Scientist: The target is a TIGR01244 family protein from Tardibacter chloracetimidivorans: MFKKLDEKTFVAGQIAPADLAEARTTGITLVINNRPDGEAPGQPGGSEIEAAARAAGMDYAAIPVSGGFSMEQVEAMRTALESADGPVLAFCRSGTRSTNLWSLARASMGDSPQSLSEKAAAQGYDLSPLMGALTQLSSKS

The starting nanobody, numbered sequentially along its chain, is: DVQLVESGGGLVQPGGSLRLSCAASESISRYLFMAWYRQGPGEQRELVAVISSDGGANYADSVKGRFTISRDNAKNMVYLLMSNLRPEDTAVYYCNRLLSGPWGQGTQVTVSS

Folding the sequences together gives this model.
């Protein structure tokens, strides 16, 4: 189940290789894996998801998030969002880390924290604990 | 995994000041944000202050102008200077890497006359 955050970005919990056909049909051009390998028994490996994405005609990037957010992760996410030719699907365990990283990247591009919070909330994700950080990033852009 | 140990809490009268400290077990220089949260009795944890790796800070409206967050990446320390404390500032205060568990035990701040 892919949740649309904005015109460019969908998020989801852990996907399987079989989900990549739906991703392609949705118009996804880039799959971003925000989940470190080995977090749970039976978790599909990132390389397995990458192979399936590329076989379905999509690009793939890994930006794993396990604790806190680094400038490197935010910049990598920003670059991926800016350079993708079409919609992007980002995933982690529940979609929460992907949504949080998306919001930090968008704020660094100048999006308003309130707009980001509303888009995330429409899909069941709560950005209220991030609002101070989002404000800091958007004021610097 | 990083351990964050909060200290510096205590009992203080309204209008008083406290300085909270957060010692990290490993380098914090790679984290874009470090933050202080607080949780009052029966309440959800709320973000109080956040500081970016380059020193920019943001504050909850309820503490703006009274609290100052700082970080010392070389010493792996984060601080919260609290001034003009009010009874509603009473809470357990936690340091964290922006929405990242696990949480420490926190440090209790009690403001009462």

All structures and binding outcomes here come from computation, not measurement.

The binder's Leu99, in CDR3, rests against the target's Pro129 and Leu130. What does Leu99 to Asp do?

Colleague: Predicted affinity is lower, and the mutant has no reliable placement on the target. A charge is probably costly beside those nonpolar residues.

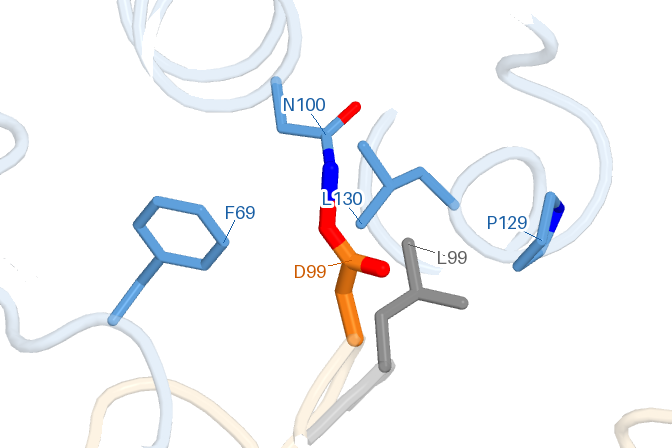
Leu99 to Asp, with the old side chain gray, the new one orange, and target residues including Pro129 and Leu130 blue. Only one of the repeated predictions is pictured each time, with dashes for its possible hydrogen bonds; the text counts only contacts that most of the models share.

Scientist: What about Leu99 to Gln, at the same patch?

Colleague: That is also a predicted loss, with an uncertain binding mode. Glutamine is neutral, so the trouble may extend to polar groups reaching into this patch.

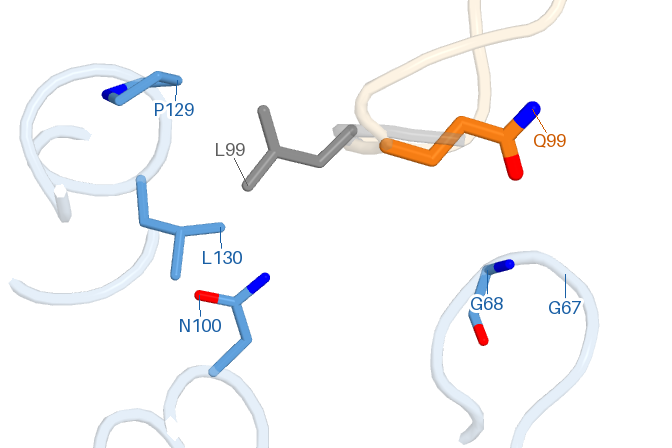
Leu99 to Gln, overlaid on the earlier pose, near target Pro129 and Leu130.

Scientist: In CDR2, Ser52 only grazes the target's Gln136 and Lys140. How does Ser52 to Phe fare?

Colleague: The predicted effect is negative. No convincing complex emerges, perhaps because there is too little room for a ring.

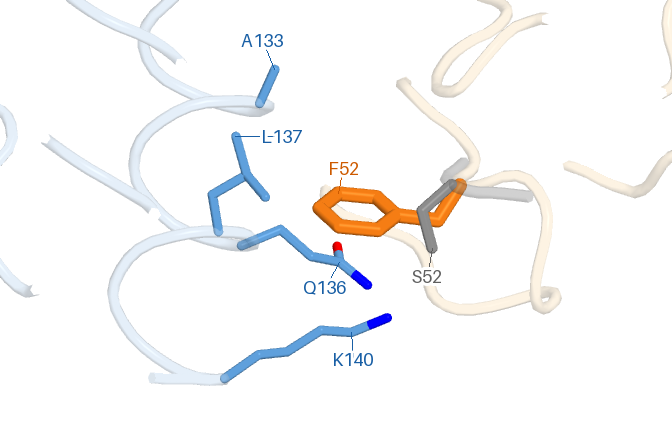
Ser52 to Phe beside target Gln136 and Lys140.

Scientist: The binder's Phe33, in CDR1, lies against Ala133, Gln136 and Leu137 on a target helix. And Phe33 to Leu?

Colleague: Predicted affinity falls, and the docking is uncertain. Leucine is still hydrophobic, but probably cannot cover that surface as the flat ring does.

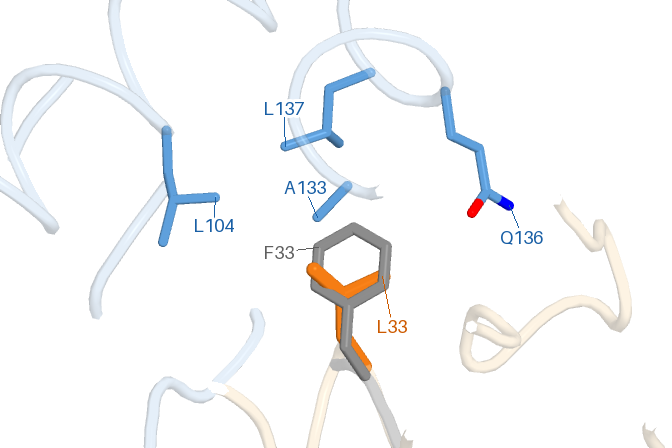
Phe33 to Leu with target Ala133, Gln136 and Leu137.

Scientist: Back at the contact with target Pro129 and Leu130, what comes of Leu99 to Ala?

Colleague: A large predicted gain makes this the working design. Ala99 retains only the Pro129 contact. Elsewhere, binder Tyr31 now meets target Gly68, while framework Tyr37 touches target Pro129 and hydrogen-bonds to its backbone. A small nonpolar side chain may let the nanobody settle closer, which the larger Leu, Asp and Gln would hinder.

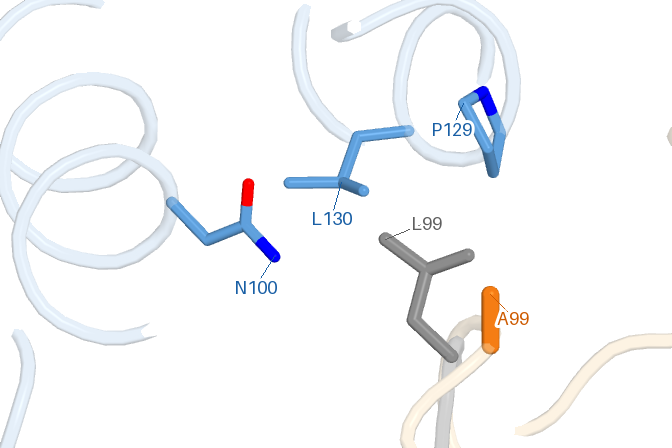
Leu99 to Ala beside target Pro129 and Leu130.

Scientist: Asn58, in CDR2, touches the target's Gly132 in this design. What happens with Asn58 to Val?

Colleague: Predicted affinity is lower. Valine contacts both Gly132 and Gln136 on the target, but its side chain cannot hydrogen-bond, which may matter at this partly polar spot.

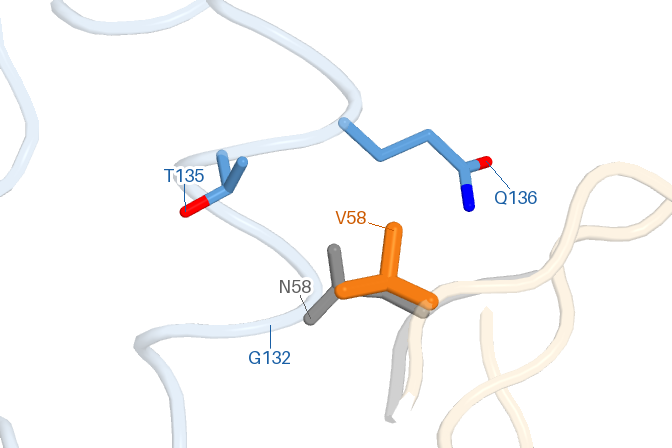
Asn58 to Val near target Gly132, Thr135 and Gln136.

Scientist: CDR3's Arg97 sits against Gly67 in a target loop. Does Arg97 to Leu matter?

Colleague: Predicted affinity is essentially unchanged, so Arg97 stays. Leucine reaches target Gly67 and Gly68, but binder Ser100 loses its contact with the former and its hydrogen bond to the latter's backbone. Binder Leu98 also parts from target Leu104. These changes may cancel out.

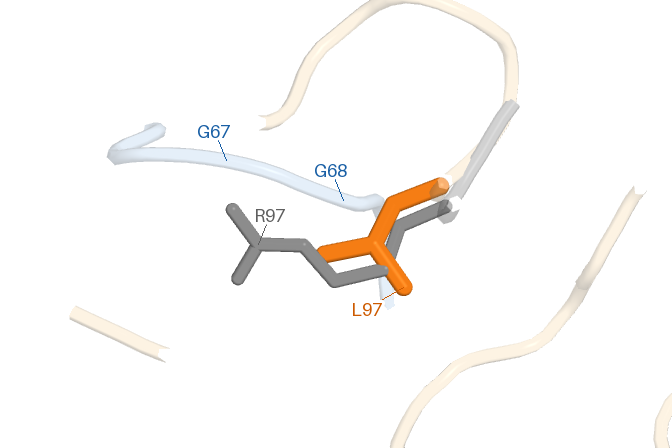
Arg97 to Leu beside target Gly67 and Gly68.

Scientist: Asp54, in CDR2, forms a salt bridge with the target's Lys140. What follows from Asp54 to Gly?

Colleague: A large predicted loss, with no dependable pose. Glycine removes the charge pairing and may also loosen the loop.

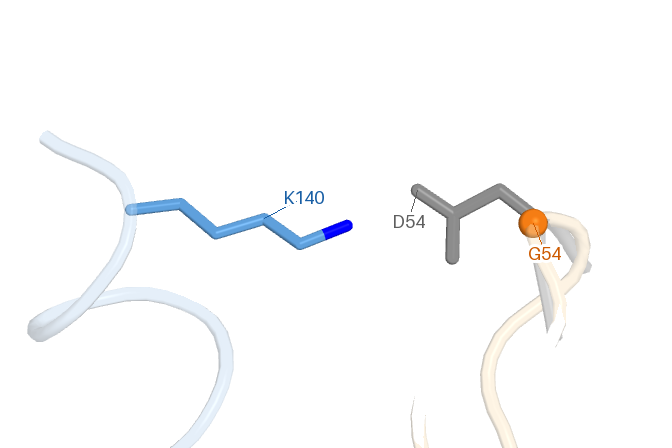
Asp54 to Gly with target Lys140.

Scientist: And Tyr31 to Arg, where the CDR1 tyrosine leans on target Gly68?

Colleague: The predicted effect is strongly negative, and the mutant cannot be placed with confidence. Glycine leaves the target backbone exposed, which probably suits a flat ring better than a flexible, charged chain.

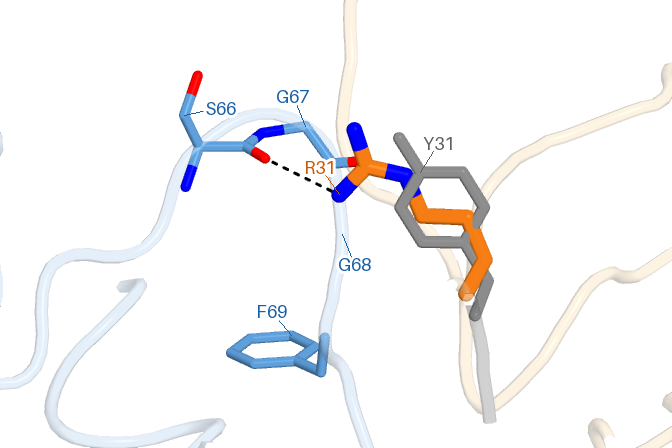
Tyr31 to Arg near target Gly67, Gly68 and Phe69.

Scientist: Its neighbor Arg30 only brushes the target's Phe69 and Ser70. How about Arg30 to Phe?

Colleague: Predicted affinity is higher, and the mutation joins Ala99 in the working design. Phe30 settles against target Ser70, although binder Val50 loses contact with target Ala133. The ring may offer the loop a firmer surface than arginine does.

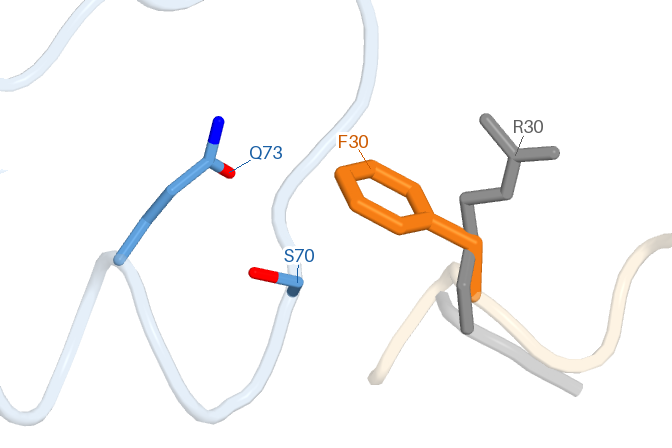
Arg30 to Phe beside target Ser70 and Gln73.

Scientist: Leu32, also in CDR1, shares a backbone-to-backbone hydrogen bond with target Phe69 and nestles against target Ser70 and Met71. What does Leu32 to Ser do?

Colleague: Predicted affinity drops sharply, leaving no trustworthy pose. Serine could make the same backbone bond, so the likelier problem is losing leucine's nonpolar bulk.

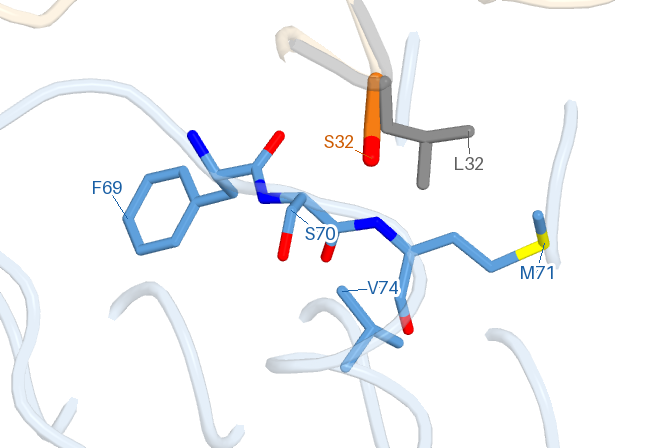
Leu32 to Ser, overlaid on the earlier pose, with target Phe69, Ser70 and Met71.

Scientist: And Leu32 to Gly, against those same residues?

Colleague: Again the predicted loss is large and the complex uncertain. Both mutants suggest that leucine's packing holds the backbone in position for its hydrogen bond.

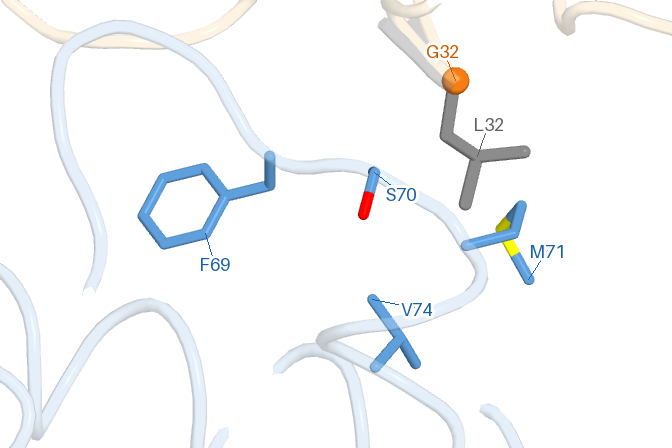
Leu32 to Gly near target Phe69, Ser70 and Met71.

Scientist: Binder Phe33 still covers target Ala133, Gln136 and Leu137. What about Phe33 to Thr?

Colleague: Predicted affinity is far lower, with no clear binding mode. A short, partly polar side chain probably leaves much of that helix face uncovered.

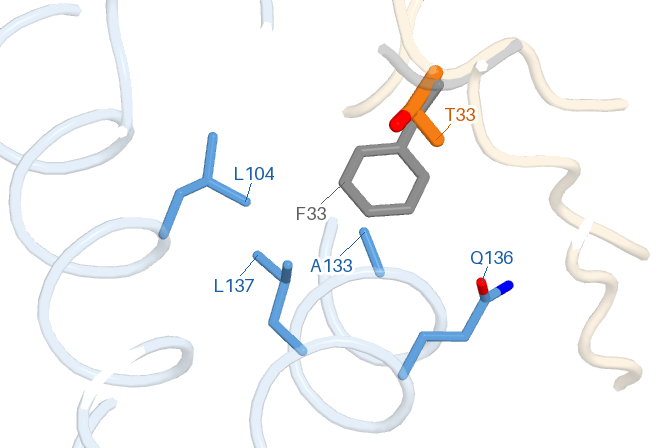
Phe33 to Thr, overlaid on the earlier pose, with target Ala133, Gln136 and Leu137.

Scientist: CDR3's Leu98 sits among the target's Leu104, Leu130 and Ala133. How does Leu98 to Phe turn out?

Colleague: It brings a large predicted loss, and no reliable pose. This hydrophobic site may fit a branched side chain but not a wider, rigid ring.

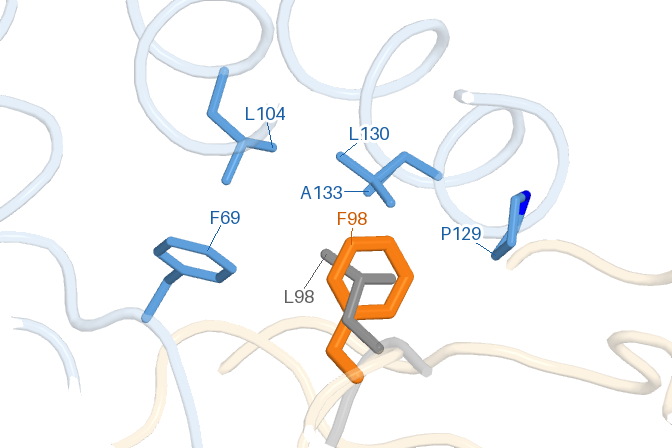
Leu98 to Phe among target Leu104, Leu130 and Ala133.

Scientist: What does Phe33 to Trp do at the contact with target Ala133, Gln136 and Leu137?

Colleague: The predicted effect is negative. Tryptophan keeps target Ala133 and Leu137, hydrogen-bonds to Gln136, and reaches the target's Phe69, Val74 and Leu104. Binder Leu98 also picks up target Phe69. These added contacts do not explain the loss.

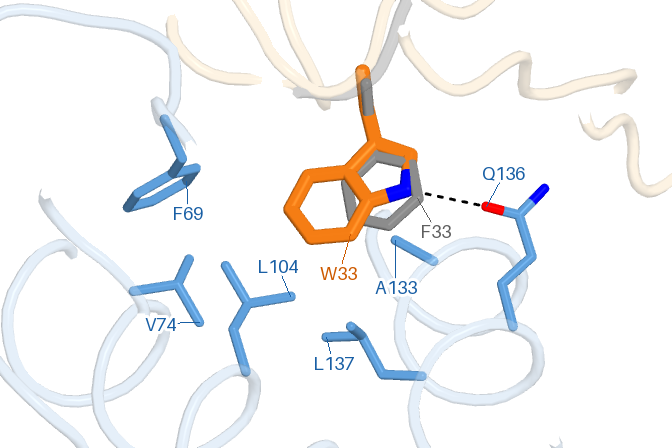
Phe33 to Trp with target Phe69, Val74, Leu104, Ala133, Gln136 and Leu137.

Scientist: Binder Asn58 now touches target Gly132 and Gln136. What happens with Asn58 to Thr?

Colleague: There is a predicted gain, and the working design takes it on. Threonine keeps both contacts and hydrogen-bonds to the Gly132 backbone and to Gln136, while binder Val50 regains target Ala133. Valine has nearly the same shape yet lowers predicted affinity, so the hydroxyl is the likely difference, though that mutant also lacks Phe30.

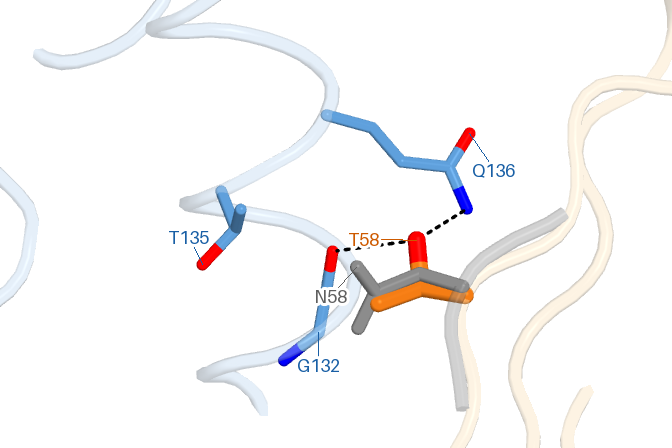
Asn58 to Thr near target Gly132, Thr135 and Gln136.

Scientist: Which design is best overall?

Colleague: The one combining Leu99 to Ala, Arg30 to Phe and Asn58 to Thr. Its interface is modelled with confidence, and its predicted affinity is far higher than the starting design's. Its sequence is: DVQLVESGGGLVQPGGSLRLSCAASESISFYLFMAWYRQGPGEQRELVAVISSDGGATYADSVKGRFTISRDNAKNMVYLLMSNLRPEDTAVYYCNRLASGPWGQGTQVTVSS

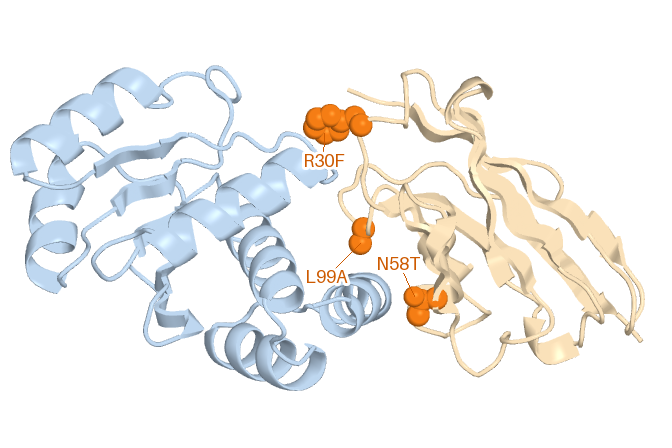
The final complex, with the target pale blue, the binder pale orange, and the mutated side chains Phe30, Thr58 and Ala99 as orange spheres.

Scientist: So what does this target want from a binder?

Colleague: The predictions favor gripping two surfaces. Along the target loop from Gly67 to Ser70, they favor aromatic rings at binder positions 30 and 31, and Leu32 with its packing and backbone hydrogen bond. Binder position 97 accepts Arg or Leu.

On the target's helical surface from Pro129 to Lys140, they favor nonpolar binder residues of particular sizes: Phe33, Leu98 and a small Ala99, which appears to let framework Tyr37 engage. Around these, binder Thr58 supplies hydrogen bonds and Asp54 pairs with target Lys140.

In the binder, they argue against Asp or Gln at 99, Arg at 31, Val at 58, and trimming Leu32, Phe33 or Asp54. They also disfavor extra bulk at 33, 52 and 98. As Trp33 shows, more contacts need not mean higher predicted affinity.